# Redesigning a minibinder for a Rhizobium toxin

Our target was a type II toxin-antitoxin system RelE/ParE family toxin from an unclassified Rhizobium.

Target sequence: MNVSFTPQATADLSEIHSYIREFDPSAADRILSRIRQVIEIFENFPLLGREGSINGTREFAISGLPYTIVYRIISAVDLDILTIVHQRKLYPPQQD

Starting binder: SRLERELRVLIRLLRRALRETRDETAKRALRLALGEVREMIREVRAEGDPARARRALRDAVDYARKAYEGYRAYMAFKRREAAQ

In silico complex, binder last:
């Protein structure tokens, strides 16, 4: 599978890294590396995520971290990472 | 129940696959899948409403089945790749 990141997912990773780095810079790098390692598994195992709350999406909560990867299988060869959300944040996002 | 028995069979199949595979990518995927199944079982046990608990159990069975089928498909692909 070819894995692509949406602008939102790219921003989410940057926000996660910046947030953790304020408290523990080495943990920030380790946590991002772990998130990326899980995403790499989706290259060969795209069905590891549960069916998501938004139709057509899948979700995988990373054990031991407060983050869920939300993604979409676009075709037989393409998969998009849509967002990476904190478990205490509402998803899908609520709109005013 | 029938769903509980099916889940136990699927977990045994996933655990056996994890013990037997030498493919590192498959090992990582199987560990992730078993972790997710464990979390889904916790959710079933925490659900107080019997109808929602049964639905959550069905979801866990469906997930475990898809995980095992994905492992089988991956390994079949790897065998075909190696034969070429």
């Amino acid at each position: 599978m070819n894995v692509s990141f949406t602008p939102q997912a790219t921003a989410d990773l940057s926000e996660i890294h910046s947030y953790i780095r304020e408290f523990d810079p080495s943990a920030a790098d380790r946590i991002l590396s772990r998130i990326r390692q899980v995403i790499e598994i989706f290259e060969n195992f795209p069905l590891l995520g549960r069916e998501g709350s938004i139709n057509g999406t899948r979700e995988f909560a990373i054990s031991g971290l407060p983050y869920t990867i939300v993604y979409r299988i676009i075709s037989a060869v393409d998969l998009d990472i849509l967002t990476i959300v904190h478990q205490r944040k509402l998803y899908p996002p609520q709109q005013d | 129940s029938r769903l509980e028995r099916e889940l136990r069979v699927l977990i045994r199949l996933l655990r056996r696959a994890l013990r037997e595979t030498r493919d590192e990518t498959a090992k990582r995927a199987l560990r992730l899948a078993l972790g997710e199944v464990r979390e889904m079982i916790r959710e079933v046990r925490a659900e107080g409403d019997p109808a929602r608990a049964r639905r959550a159990l069905r979801d866990a069975v469906d997930y475990a089945r898809k995980a095992y089928e994905g492992y089988r498909a991956y390994m079949a692909f790897k065998r075909r790749e190696a034969a070429q």

Every structure and outcome here came from a prediction model, not from measurement, and real binding may differ.

## 1. A26S + E36F + E39A

We began on the binder's second helix. Its Glu36 lay against the target's Phe60 and Arg50, forming a salt bridge with the latter, while its Ala26 and Glu39 grazed target Phe45 and Arg50, respectively. With these swaps present, the binder's hold was predicted to loosen sharply. No reliable pose emerged, so the responsible swap remained unknown.

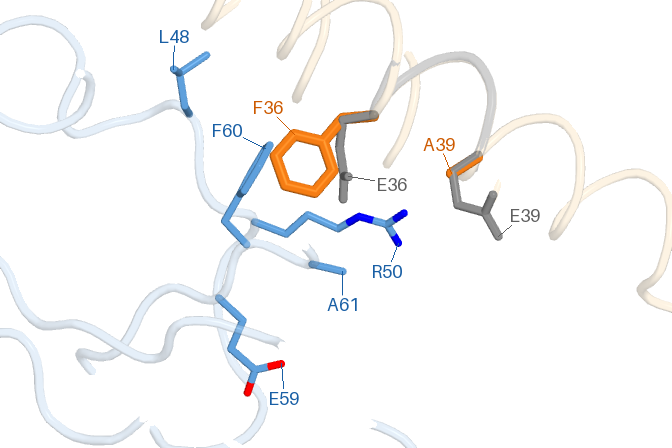
E36F and E39A overlaid on the earlier pose near Arg50 and Phe60, with old side chains gray, new ones orange and target residues blue. These views use one predicted model apiece and draw its polar contacts as dashes; the text follows the consensus of the predictions, so the two can differ.

## 2. M40E + Y74I

The binder's Met40 rested on target Arg50, and its Tyr74, on the third helix, covered target Asn44 and Phe45. These swaps rendered the modelled binder far less potent than the starting design. Its placement became uncertain. Losing either packing surface could have been costly.

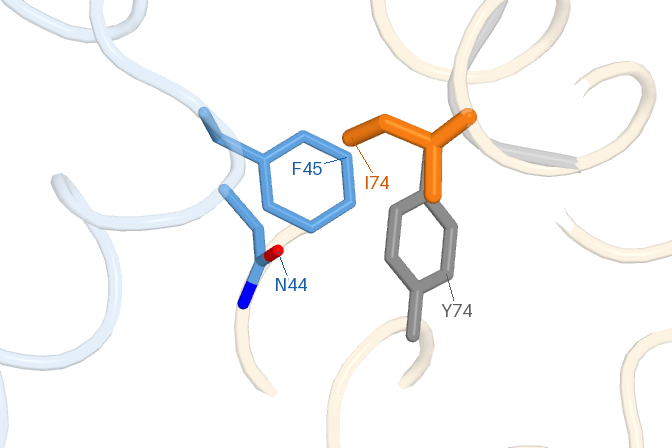
Y74I overlaid on the earlier pose, beside target Asn44 and Phe45.

## 3. L32M + K66R

Binder Leu32, on the second helix, nestled among target Ile41, Leu48 and Phe60. Binder Lys66, on the third, paired with target Glu51, close to the target's positive Arg58. In this variant, predicted recognition was much poorer. Both swaps were chemically conservative, yet they left no dependable pose to explain the loss.

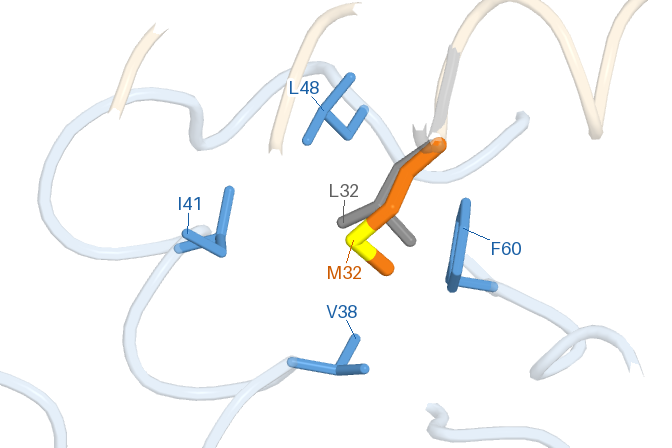
L32M overlaid on the earlier pose, among target Val38, Ile41, Leu48 and Phe60.

## 4. A67Q

Ala67, on the binder's third helix, had no lasting contact with the target. With A67Q, computed binding held about steady. Glutamine formed a hydrogen bond to the backbone of target Asn44, but the binder also sat differently, perhaps offsetting any gain. The starting sequence remained the best design so far.

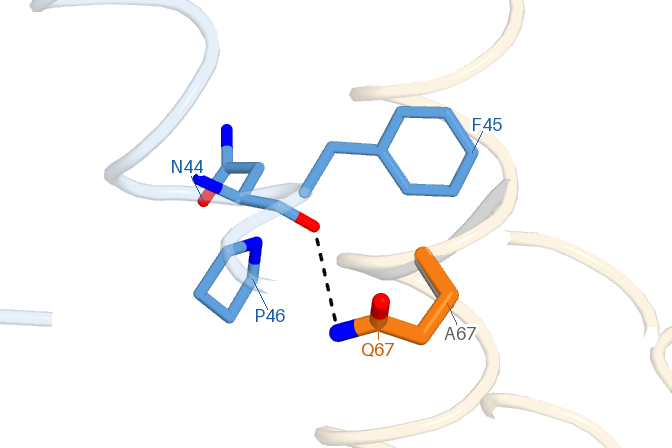
A67Q near target Asn44, Phe45 and Pro46, with the old binder overlaid on the new pose.

## 5. R28K

Arg28, on the binder's second helix, leaned on target Ile41. The R28K variant was expected to bind more avidly than the best design so far, and it was kept. Lysine preserved both the positive charge and that contact, while binder Glu36 stopped resting on target Phe60. These contacts did not explain the improvement.

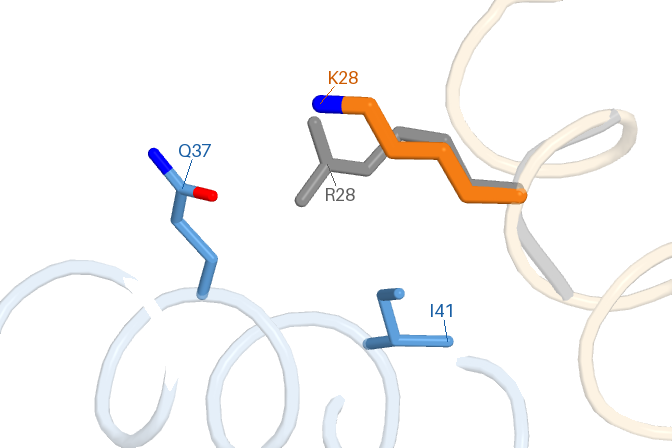
R28K beside target Gln37 and Ile41.

## 6. G35P + G70E

Next came two binder glycines. Gly35, on the second helix, had no steady partner, and Gly70, on the third, only brushed target Phe45. With both swaps, the model suggested, the binder might well bind more avidly, and both were carried forward.

The new Glu70 lay across target Phe45, Pro46 and Leu47 and hydrogen-bonded to the Leu47 backbone. That looked the likelier source of the gain, although the proline, which made no steady contact, could have reshaped its helix.

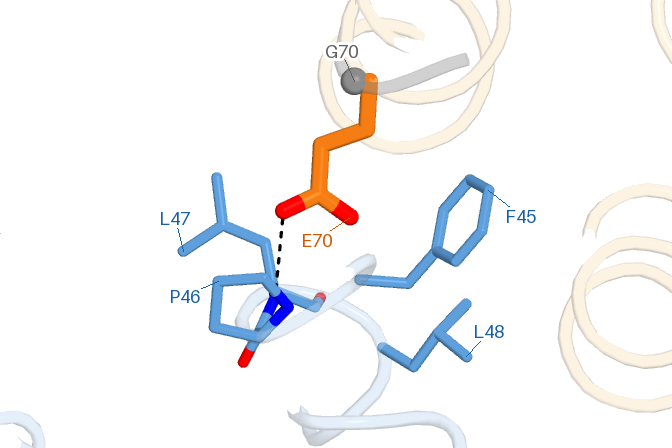
G70E beside target Phe45, Pro46 and Leu47.

## 7. E36S + Y63F

Binder Glu36 still paired with target Arg50, while Tyr63, on the binder's third helix, pressed against target Leu48 and hydrogen-bonded to its backbone. Once these swaps were present, the predicted grip loosened greatly.

Serine merely skimmed target Phe60. Phenylalanine stayed against target Leu48 but, lacking a hydroxyl, lost the hydrogen bond. Two polar links had gone together, and either might have mattered.

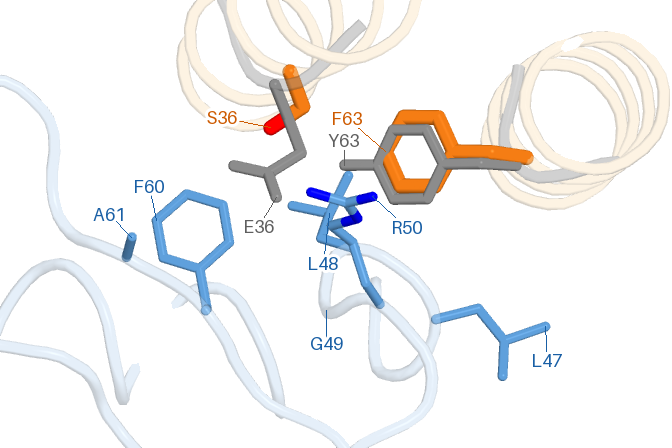
Y63F and E36S near target Leu48, Arg50 and Phe60.

## 8. E36T + A67Q

This variant again replaced binder Glu36, the partner of target Arg50, along with binder Ala67, which still lacked a steady contact. The pair made the binder more potent in the prediction than the best design so far, and both swaps stayed.

Threonine rested on target Arg50 without a salt bridge, and binder Tyr63 now met that arginine too. Glutamine hydrogen-bonded to the backbone of target Leu47. So the salt bridge was apparently dispensable here. A67Q alone had made little difference earlier, suggesting that any benefit from it depended on its surroundings.

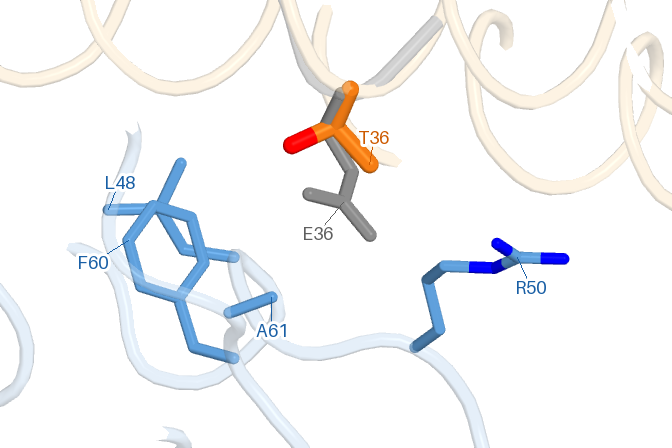
E36T beside target Arg50 and Phe60.

## 9. E70S + Y71F + F77R

All three swaps fell on the binder's third helix. Its Glu70 spanned target Phe45 through Leu47, its Tyr71 grazed target Phe45, and its Phe77 had no steady partner. In this variant, modelled recognition was better, and it became the best design so far.

Serine kept only the contact with target Phe45, which phenylalanine still just grazed, while arginine hydrogen-bonded to target Asn44. That new bond may have outweighed the glutamate's lost contacts, but no variant separated these effects.

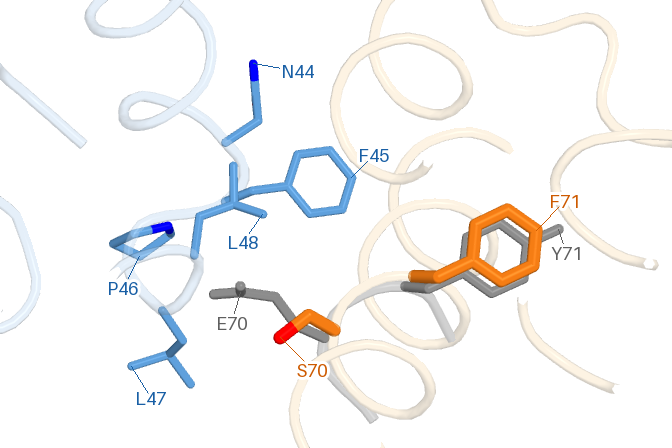
E70S and Y71F near target Phe45, Pro46 and Leu47.

## 10. Y63L

Binder Tyr63 now touched target Leu48 and Arg50 and still bonded to the Leu48 backbone. With Y63L, predicted binding weakened. Leucine retained only the arginine contact, and binder Thr36 lost its own.

Binder Gln67 picked up a bond to the target's Leu48 backbone, and binder Pro35 met target Ser63, but neither made up the difference. Tyrosine probably suited this loop because it offered a broad ring and a hydroxyl together.

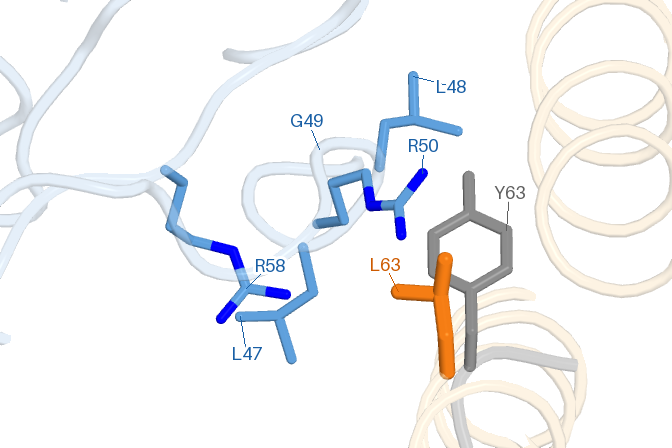
Y63L beside target Leu48, Gly49 and Arg50.

## 11. L32Y + F71I

Binder Leu32 sat among target Val38, Ile41, Leu48 and Phe60, and binder Phe71 brushed target Phe45. The variant was expected to bind less avidly than the best design so far. Tyrosine kept the same neighbours, and isoleucine actually settled onto target Phe45, so no lost contact accounted for it. Perhaps a bulky ring with a polar tip fitted the greasy patch less well than leucine.

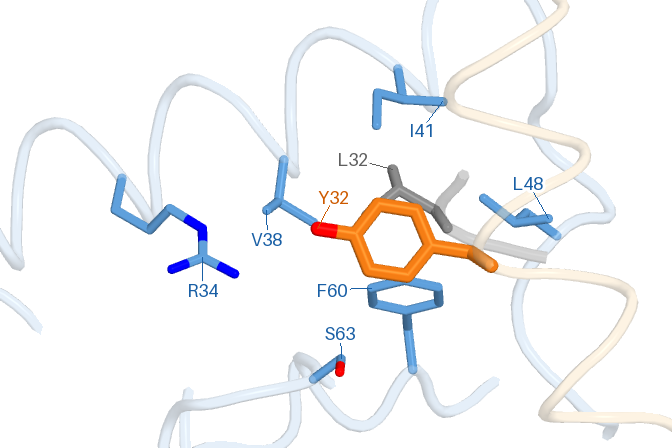
L32Y among target Val38, Ile41, Leu48 and Phe60.

## 12. L14M + P35G

Leu14, on the binder's first helix, made no steady target contact, and binder Pro35 just reached target Ser63. With these swaps, the binder was predicted to bind much as before, and they were not kept.

Neither new residue engaged the target. Binder Lys66 traded its salt bridge with target Glu51 for contact with target Leu47, hinting that neither this bridge nor the proline was essential.

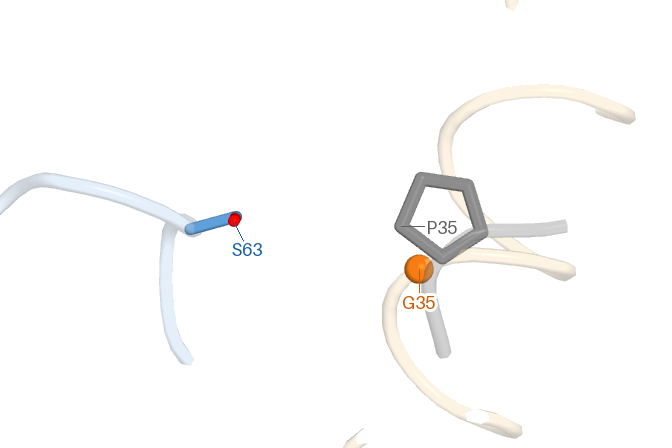
P35G near target Ser63.

## 13. L32A + E43N + R77L

Binder Leu32 occupied the hydrophobic patch, binder Glu43 formed a salt bridge with target Arg50, and binder Arg77 bonded to target Asn44. With all three swapped, the computed hold loosened drastically. No trustworthy pose remained. Stripping away packing, charge pairing and a hydrogen bond at once was plausibly too much.

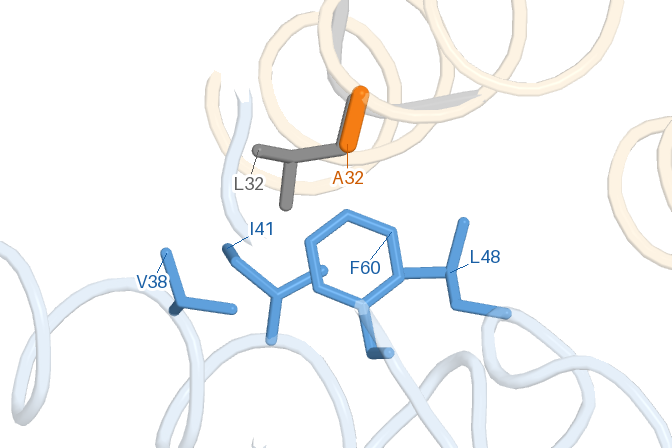
L32A overlaid on the earlier pose, among target Val38, Ile41, Leu48 and Phe60.

## 14. Q67E + F71W

Binder Gln67 bonded to the target's Leu47 backbone and leaned on its Leu48, while binder Phe71 skimmed target Phe45. These swaps left the modelled binder less potent than the best design so far.

Glutamate touched both leucines, with its hydrogen bond now going to the target's Leu48 backbone, and tryptophan gained no contact. Unlike glutamine, charged glutamate cannot donate a hydrogen bond. That change, or the bulkier ring, may have been the cost.

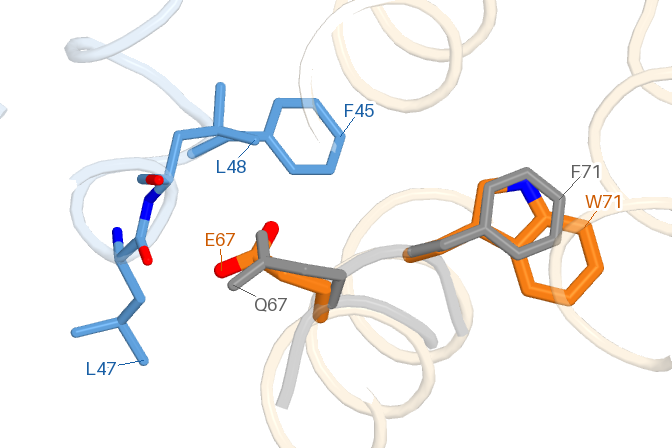
Q67E and F71W near target Phe45, Leu47 and Leu48.

## 15. Q67L + S70Y

Here binder Gln67, bonded to target Leu47, changed together with binder Ser70, which rested on target Phe45. In this variant, predicted recognition was poorer.

Tyrosine spread over target Phe45, Pro46 and Leu47, but leucine scarcely reached the loop and lost the backbone bond. Binder Leu32 also parted from target Ile41, and binder Arg77 lost its bond to target Asn44. The added packing apparently failed to repay those losses.

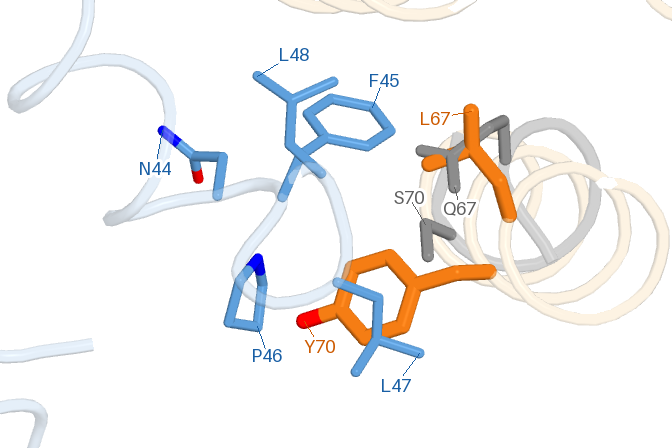
S70Y and Q67L beside target Phe45, Pro46, Leu47 and Leu48.

## 16. T25F + K66D

Thr25, on the binder's second helix, lay against target Phe45, and binder Lys66 paired with target Glu51. With these swaps, computed binding weakened. Phenylalanine met target Glu40 and Ile41 instead, while aspartate touched target Leu47 and made no salt bridge. Leaving target Phe45, or bringing a negative charge toward target Glu51, could each have hurt.

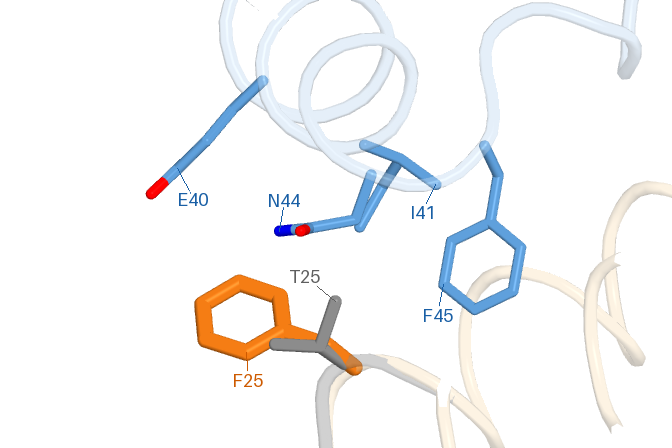
T25F near target Glu40, Ile41 and Phe45.

## 17. L32F + Y74H

Binder Leu32 touched target Val38, Ile41, Leu48 and Phe60, and binder Tyr74 covered target Asn44 and Phe45. With these swaps, the model suggested, the binder might well bind less avidly. Phenylalanine lost target Val38, whereas histidine kept both partners. A flat ring may have matched the patch less well than branched leucine, though the smaller, more polar histidine could also have contributed.

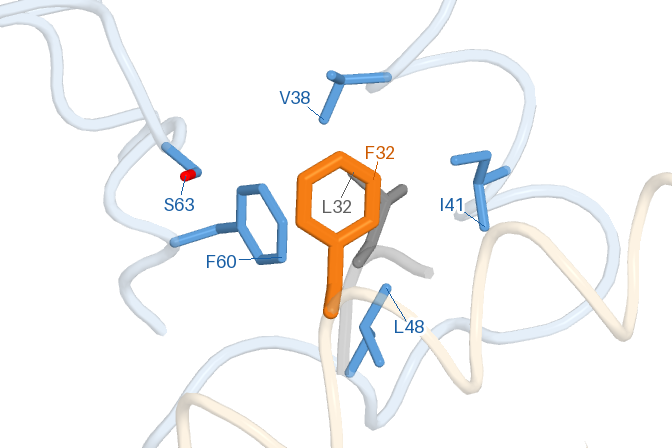
L32F among target Val38, Ile41, Leu48 and Phe60.

## What this target wanted

The best design overall was variant 9, predicted to bind far better than the start. It carried R28K + G35P + E36T + A67Q + G70S + Y71F + F77R.

Final binder: SRLERELRVLIRLLRRALRETRDETAKKALRLALPTVREMIREVRAEGDPARARRALRDAVDYARKQYESFRAYMARKRREAAQ

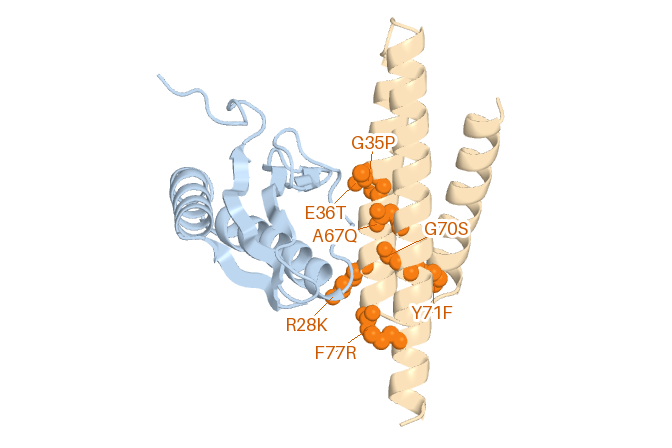
The final complex, with the target pale blue, the binder pale orange and side chains that differ from the start as orange spheres.

So what did the predictions favor? On the binder's second helix, they favored a branched, hydrophobic Leu32 against target Val38, Ile41, Leu48 and Phe60, with lysine preferred to arginine at binder position 28. The binder's small Thr25 and Ala29 met target Phe45, while its Thr36, Met40 and acidic Glu43 surrounded target Arg50.

On the third helix, they favored side chains that could both pack and hydrogen-bond to the target's loop backbone: binder Tyr63 and Gln67. The binder's small Ser70, aromatic Tyr74 and hydrogen-bonding Arg77 covered the target's Asn44 and Phe45.

The clearest thing to avoid was replacing binder Tyr63. With less certainty, since the swaps came in groups, the predictions also disfavored replacing binder Leu32 or Tyr74, putting an acidic or greasy residue in place of binder Gln67, and removing several polar links at once.